A phenylalanine on a helix of the target, a PBP domain-containing protein from Gammaproteobacteria, marks the site that this nanobody covers. Every structure and outcome here comes from a prediction model, so the effects on binding are presumably sensible estimates, but none has been measured.

Target sequence: MTAVCFLLIPGVVWSTENFIVNSNVSQEISSSELRSIFSMRRRTWQDGSAIHVFVLPDQHPVHKSFCKNALGIFSHRLRKTWNRLVFTGTGQAPIEVDSIEEMRSRVMNTPGAIGYAPLQTKDQKNEE

Starting nanobody: QVQLQESGGGLVQAGGSLRLSCAASGRTDIIAIMGWFRQAPGKEREFVAAVFWDDGDTYNADSVKGRFTISRDNAKNTVSLQMNSLKPEDTAVYYCAALVEDSTRNELYIYWGQGTQVTVSS

Predicted complex (target, then binder):
């Protein structure tokens, strides 16, 4: 099996999504911070600079998977959180992008940005 | 595109109760949240209570928790605000509001009613 190396990395769980940040974001981000950021409850990085949150549409499979696997919440619950913030005037919704390609571009070109995308596997690099 | 009509305002003595109603018409299929705001003279409009249209979850401002109850009436597209233990500081114009999701544009809009006066005498 040519993918046996894939199975010989004990403890490694290949998720389909992970968060991505602009290169100017240097702080570590815990799971609880990640949830706070994408829920729009945390609005600034540790250095006080603004967080710019990018998301895919609610029904996009990558969005649903990221919400469930990385944030630990369903995408409709996250939408309800954002809608409450907008309705009550206590916050705003994230910036929506239409594709993973746009997500990567916007995050790479926006200081303070955070988004998410499918993970690239390490075996793909090794098989070149 | 959504129209909101409040009713049920009036005068009441402190400690009394009122029930406000708001009926939505027009493109009501895209309503995500309906709720109430209020504005006292010389003050900013403030959030009071909201109900999510899909499952009926509710949220109340801290200032009215335990005293006000928002509910969705059996007649669809109508919300009610039961206001108990009213205080003079609850005196305000109460506005119904609806947050709509326009899925074709991925945009959110808030529609407002004309307001109904609630006056609580001491």
């Amino acid at each position: 099996m040519t993918a046996v190396c894939f199975l010989l990395i004990p403890g490694v769980v290949w998720s389909t999504e992970n968060f991505i940040v602009n290169s100017n974001v240097s702080q570590e981000i815990s799971s609880s911070e990640l949830r706070s950021i994408f829920s729009m409850r945390r609005r600034t990085w540790q250095d006080g600079s603004a967080i710019h949150v990018f998301v895919l549409p609610d029904q996009h499979p990558v969005h649903k998977s990221f919400c469930k696997n990385a944030l630990g919440i369903f995408s409709h619950r996250l939408r309800k959180t954002w809608n409450r913030l907008v309705f009550t005037g206590t916050g705003q919704a994230p910036i929506e992008v239409d594709s993973i390609e746009e997500m990567r571009s916007r995050v790479m070109n926006t200081p303070g940005a955070i988004g998410y995308a499918p993970l690239q596997t390490k075996d793909q690099k090794n098989e070149e | 595109q959504v129209q909101l009509q409040e009713s049920g305002g009036g005068l009441v003595q402190a400690g009394g109760s009122l029930r406000l109603s708001c009926a939505a018409s027009g493109r009501t299929d895209i309503i995500a949240i309906m709720g109430w705001f209020r504005q006292a003279p010389g003050k900013e409009r403030e959030f009071v209570a909201a109900v999510f249209w899909d499952d009926g979850d509710t949220y109340n401002a801290d200032s009215v928790k335990g005293r006000f109850t928002i509910s969705r009436d059996n007649a669809k597209n109508t919300v009610s605000l039961q206001m108990n233990s009213l205080k003079p500081e609850d005196t305000a114009v109460y506005y119904c509001a609806a947050l709509v999701e326009d899925s074709t544009r991925n945009e959110l809009y808030i529609y407002w009613g004309q307001g109904t006066q609630v006056t609580v005498s001491s």

Residues are numbered sequentially along each chain, not by an antibody scheme. The phenylalanine is target Phe87, initially surrounded by binder Ile33, Phe37, Phe47, Ala50, Ala97, Leu99 and Ile110. The same helical stretch of the target carries Arg79, Lys80, Asn83, Arg84, Val86 and Thr88, while its loops supply Asp58, Glu96 and Asp98.

Problem: The first trial combines I33V in the binder's CDR1 with D55T in CDR2. How does it compare with the starting design?

Solution: It ranks far lower. Binder Ile33 originally lies against target Asn83 and Phe87, and Asp55 forms a salt bridge with target Lys80. The variant cannot be placed reliably on the target. Either the shorter hydrophobic side chain or the missing charge could be responsible.

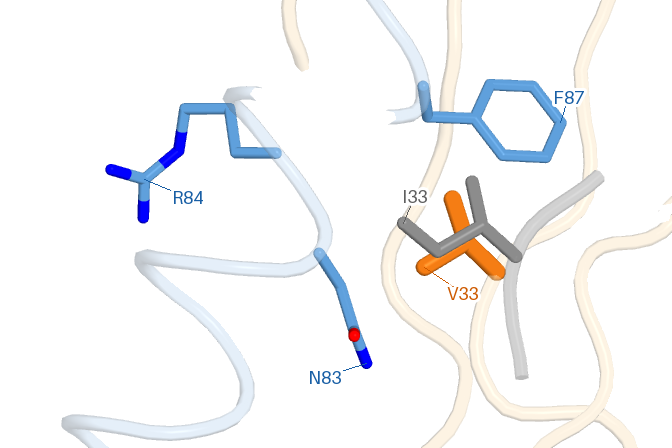
I33V beside target Asn83, Arg84 and Phe87, with the old side chain gray, the new one orange and the target's residues blue. These views use one predicted model apiece and draw its polar contacts as dashes; a bond that most other predictions lack is treated as absent in the text.

Problem: F52W enlarges an aromatic ring in CDR2. What follows?

Solution: Predicted affinity is essentially unchanged, and Phe52 stays. Phenylalanine rests against target Lys80, whereas tryptophan also reaches Arg84. Elsewhere, binder Glu101 gains a salt bridge to target Arg79. There seems to be room for the larger ring, but the added contacts bring no evident benefit.

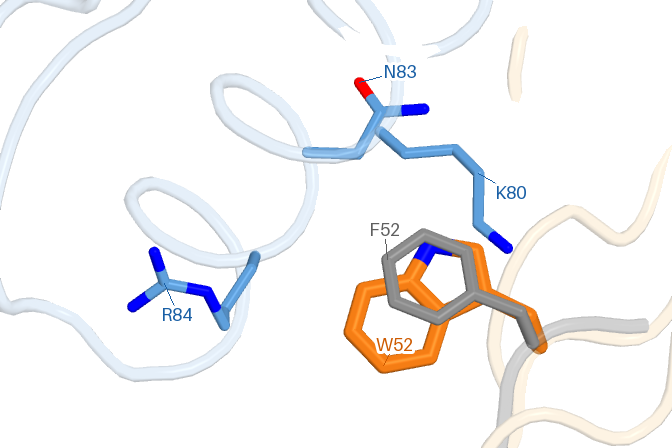
F52W with target Lys80, Asn83 and Arg84.

Problem: What is the effect of G35L+Y59E+A97F, one substitution in each CDR?

Solution: Predicted affinity decreases sharply, and no dependable pose emerges. In the starting design, binder Gly35 grazes target Phe87, Ala97 sits against it, and Tyr59 leans on target Arg84. Bulk at 35 and 97 may fill the space that Phe87 needs, although losing the tyrosine ring could also matter.

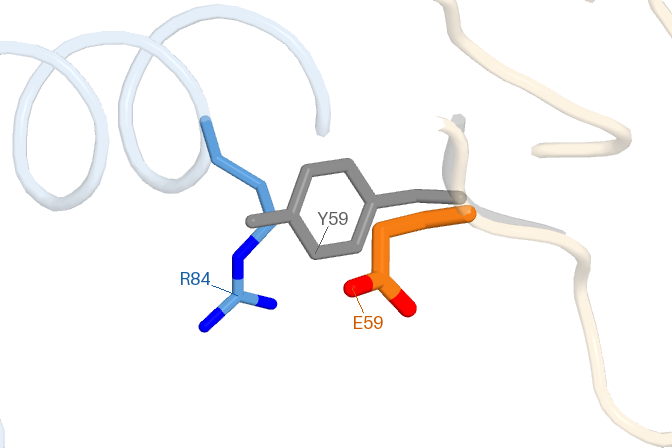
Y59E near target Arg84, with the variant laid onto the earlier design's pose.

Problem: How does the binder fare with F52R+Y59W, both in CDR2?

Solution: It ranks lower. Arg52 keeps phenylalanine's contact with target Lys80 and adds a hydrogen bond to its backbone, while Trp59 replaces tyrosine against target Arg84. Binder Glu101 pairs with target Arg79 but approaches the like-charged Asp58, and binder Asp55 loses its salt bridge to Lys80. An arginine may be unwelcome beside this basic helix, though its effect is not isolated.

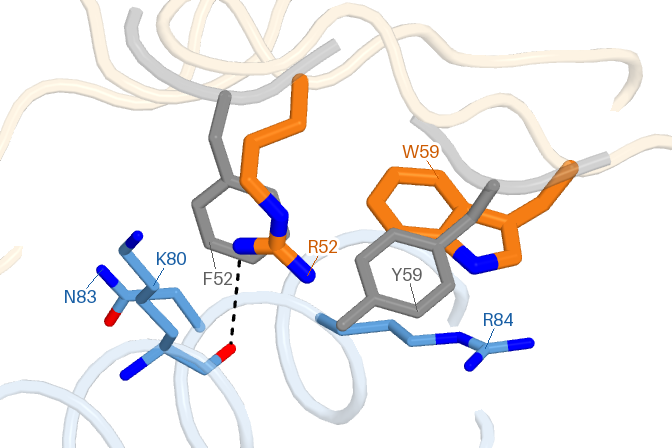
F52R+Y59W alongside target Lys80, Asn83 and Arg84.

Problem: L99I exchanges a CDR3 leucine for its isomer. Does the ranking move?

Solution: Yes, the design ranks far lower. Binder Leu99 fits against target Asn83 and Phe87, but with isoleucine the binding position becomes uncertain. Since size and hydrophobicity hardly change, shape is the likely cause: isoleucine branches closer to the backbone.

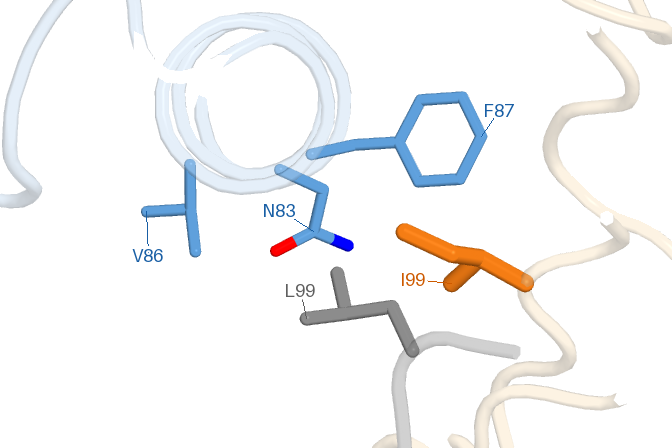
L99I next to target Asn83, Val86 and Phe87.

Problem: E101I makes an acidic CDR3 position hydrophobic. What is the result?

Solution: The ranking holds about level, and the substitution is not kept. Binder Glu101 hydrogen-bonds to target Asn83, which isoleucine only brushes. That bond may be worth little, or removing the charge may offset its loss.

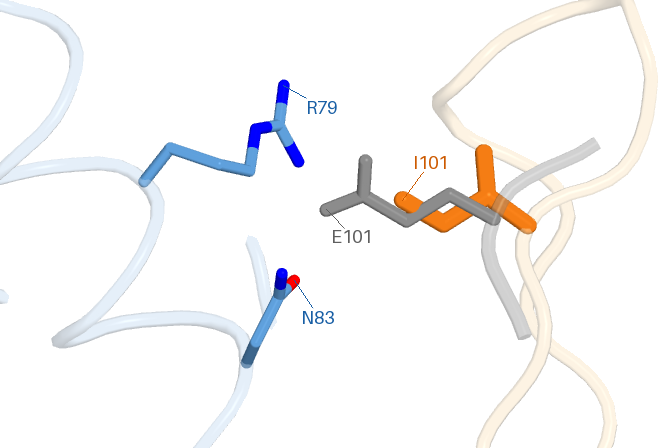
E101I with target Arg79 and Asn83.

Problem: What happens when I33Y puts an aromatic side chain into CDR1?

Solution: There is a large decrease in predicted affinity. Binder Ile33 touches target Asn83 and Phe87, whereas the tyrosine variant finds no convincing placement. A long, rigid ring with a polar tip probably fits poorly in the pocket around Phe87.

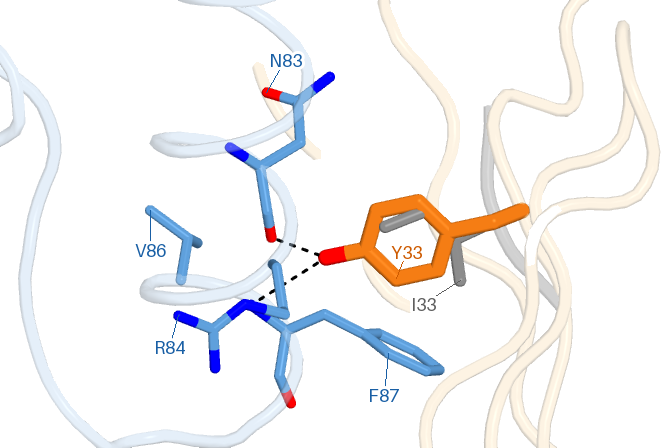
I33Y among target Asn83, Arg84, Val86 and Phe87.

Problem: E101Q turns the CDR3 glutamate into its amide. Where does this trial rank?

Solution: It ranks higher and becomes the best design so far. Binder Gln101 lies along target Arg79, in place of glutamate's hydrogen bond to Asn83. Because isoleucine brings no gain, removing the charge seems insufficient by itself. A neutral but polar group may suit a spot near both Arg79 and Asp58 of the target.

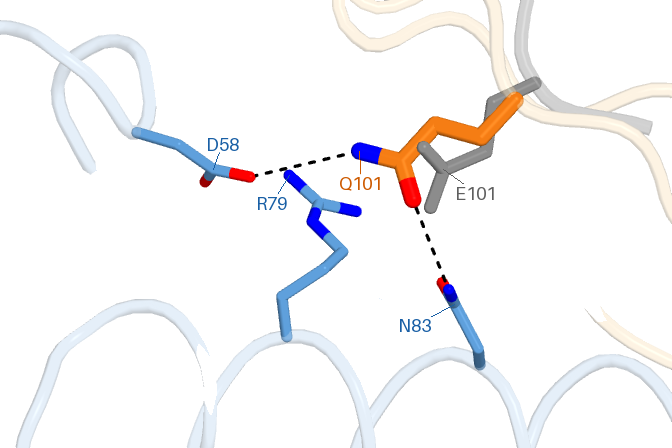
E101Q near target Asp58, Arg79 and Asn83.

Problem: With E101Q carried forward, what does L99P do in CDR3?

Solution: Predicted affinity decreases steeply. Proline still meets target Phe87 but gives up leucine's contact with Asn83, which binder Leu108 now touches. Binder Phe47 also loses contact with Phe87. Proline's short ring and constrained backbone may distort the pocket.

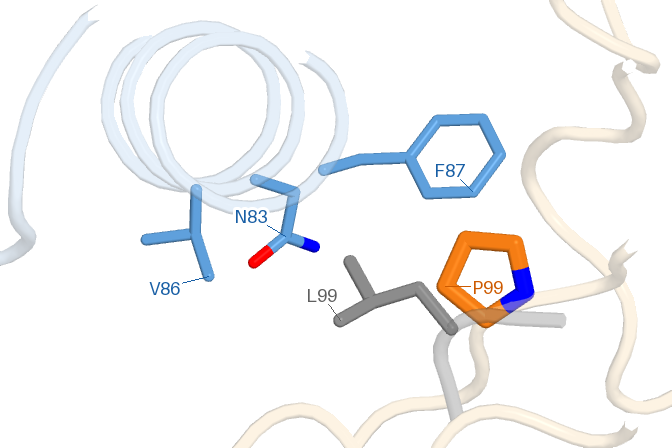
L99P beside target Asn83, Val86 and Phe87.

Problem: Y59P+L99V+L108V alters CDR2 and two CDR3 leucines. How does it perform?

Solution: It ranks far below the best design so far, with no trustworthy pose. Beforehand, binder Tyr59 contacts target Arg84, Leu99 meets Asn83 and Phe87, and Leu108 covers Val86. The effects cannot be separated, but valine branches as isoleucine does, so the result fits a preference for leucine at 99.

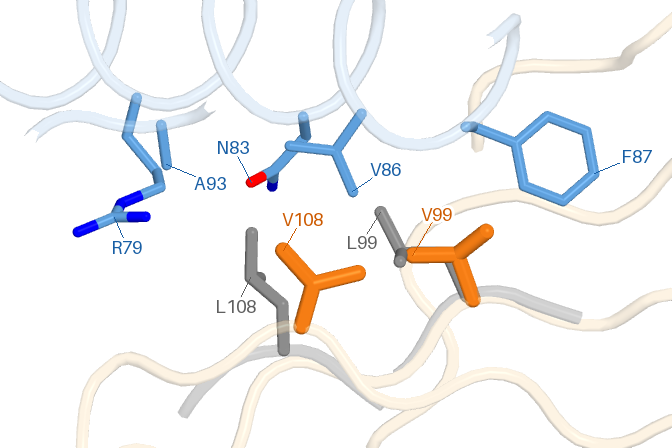
L99V+L108V laid onto the earlier design's pose, with target Arg79, Asn83, Val86, Phe87 and Ala93.

Problem: D57T removes a negative charge from CDR2. What changes?

Solution: Predicted affinity stays about the same, and Asp57 is retained. Although it forms a salt bridge with target Lys80 at the start, it only skims that lysine in the best design so far. Threonine makes no lasting contact, so there is apparently little to lose.

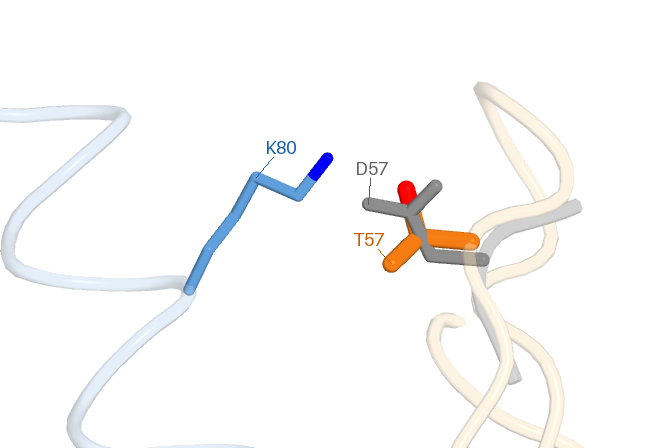
D57T and target Lys80.

Problem: What comes of F52P+D54T+A98L, spanning CDR2 and CDR3?

Solution: The design ranks lower. Binder Phe52 rests on target Lys80 and Arg84, and proline holds neither. Thr54 hydrogen-bonds to Lys80, which Asp54 only grazes at this stage, and binder Asp55 adds a backbone hydrogen bond to it. Position 98 scarcely reaches target Phe87 with either side chain. The lost aromatic contact may outweigh the new bonds.

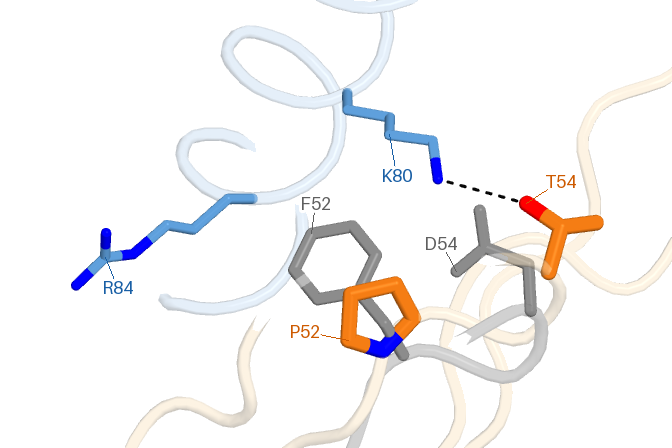
F52P+D54T facing target Lys80 and Arg84.

Problem: F52M+Y59H+A98R changes the same two loops. Which way does predicted affinity go?

Solution: It decreases greatly. Like the residues they replace, Met52 touches target Lys80 and Arg84, and His59 touches Arg84. Arg98 loses only alanine's marginal contact with target Phe87. These contacts do not explain so large a drop.

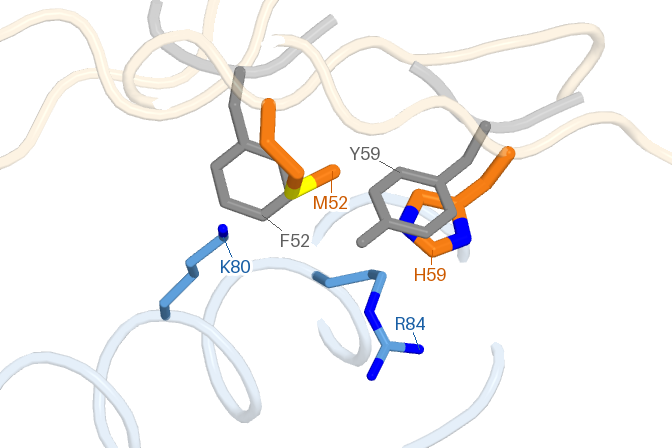
F52M+Y59H with target Lys80 and Arg84.

Problem: How does Y59W+N106S, in CDR2 and CDR3 respectively, compare with the best design so far?

Solution: Predicted affinity increases greatly, and both substitutions are carried forward. Where binder Tyr59 meets only target Arg84, tryptophan spreads across Arg84, Phe87 and Thr88. Ser106 keeps asparagine's contact with target Glu96. The broader ring is a plausible contributor, but neither substitution is tested alone. In the lower-ranked F52R+Y59W, tryptophan reaches only Arg84, so its value may depend on its neighbours.

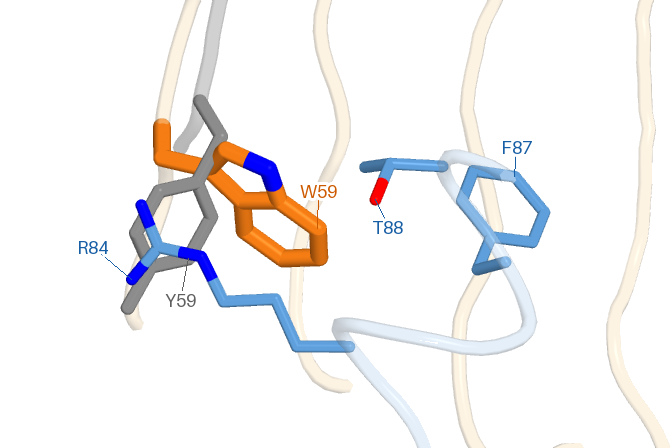
Y59W beside target Arg84, Phe87 and Thr88.

Problem: I30L+I33L+D102H changes two CDR1 isoleucines and a CDR3 aspartate. What is the outcome?

Solution: The variant ranks higher and takes over as the best design so far. Leu33 preserves isoleucine's contacts with target Asn83 and Phe87, while positions 30 and 102 have no persistent target contact before or after. Binder Arg105 newly lies against target Glu96 and Asp98 and hydrogen-bonds to the Glu96 backbone. A better fit at 33 or an indirect shift in CDR3 could account for the gain.

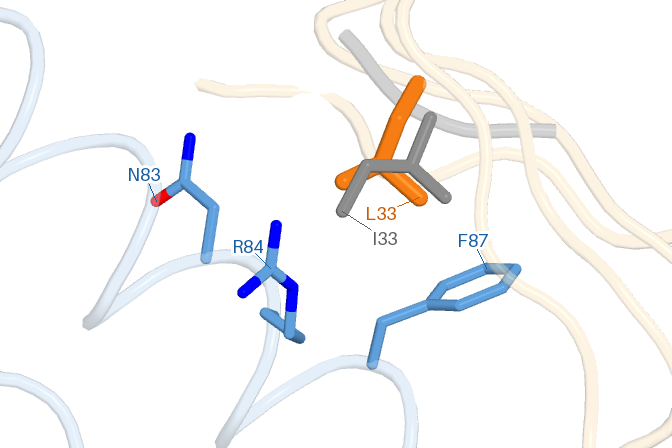
I33L near target Asn83, Arg84 and Phe87.

Problem: Where does G35N+D54N+L108V, touching all three CDRs, place the design?

Solution: It ranks far lower and is not kept. Beforehand, binder Gly35 sits at the edge of target Phe87, Asp54 forms a salt bridge with Lys80, and Leu108 covers Val86. The variant has no well-defined pose, so crowding, lost charge and shorter reach all remain possible causes.

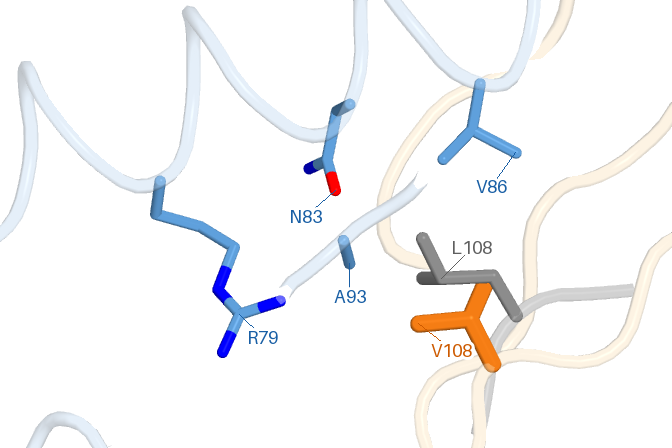
L108V with target Arg79, Asn83, Val86 and Ala93.

The best design overall carries I30L+I33L+Y59W+E101Q+D102H+N106S. It ranks far higher than the start, and its interface is predicted with confidence.

Final sequence: QVQLQESGGGLVQAGGSLRLSCAASGRTDLIALMGWFRQAPGKEREFVAAVFWDDGDTWNADSVKGRFTISRDNAKNTVSLQMNSLKPEDTAVYYCAALVQHSTRSELYIYWGQGTQVTVSS

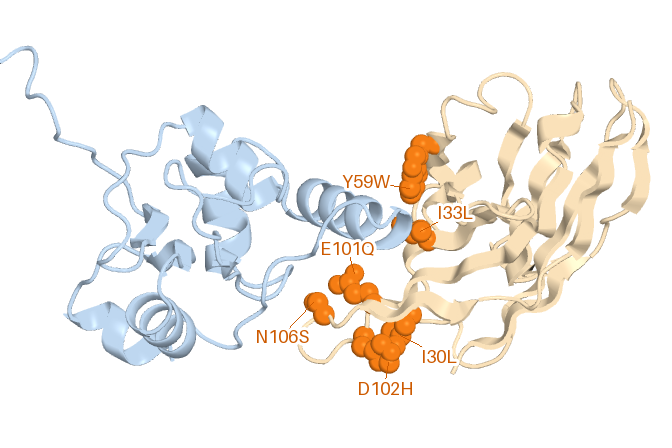
The whole final complex, with the target pale blue, the binder pale orange and the side chains that differ from the start as orange spheres.

The predictions favor, above all, a closely fitted hydrophobic pocket for target Phe87, lined by binder Leu33, Ala50, Ala97, Leu99 and Ile110 together with framework Phe37 and Phe47. Leucine is preferred at 99, and either leucine or isoleucine serves at 33. At the rim, binder Trp59 spans target Arg84, Phe87 and Thr88, and Leu108 covers Val86.

Around this core, target Lys80 is met by an aromatic ring at binder position 52 and by aspartates at 54 and 55, while the one at 57 appears dispensable. Glutamine is favored at 101, where in the final model it touches target Arg79 and hydrogen-bonds to Asp58 and Asn83. Binder Ser106 hydrogen-bonds to target Arg79 and Glu96, and binder Arg105 forms salt bridges with target Asp98 and Glu102, despite the nearby positive charge of target Arg106.

The clearest things to avoid are tyrosine at 33 and isoleucine or proline at 99. With less certainty, since they appear only in combinations, the predictions also disfavor enlarging 35 or 97, shortening 33 or 108 to valine, neutralizing 54 or 55, and giving up the large aromatic side chains at 52 and 59.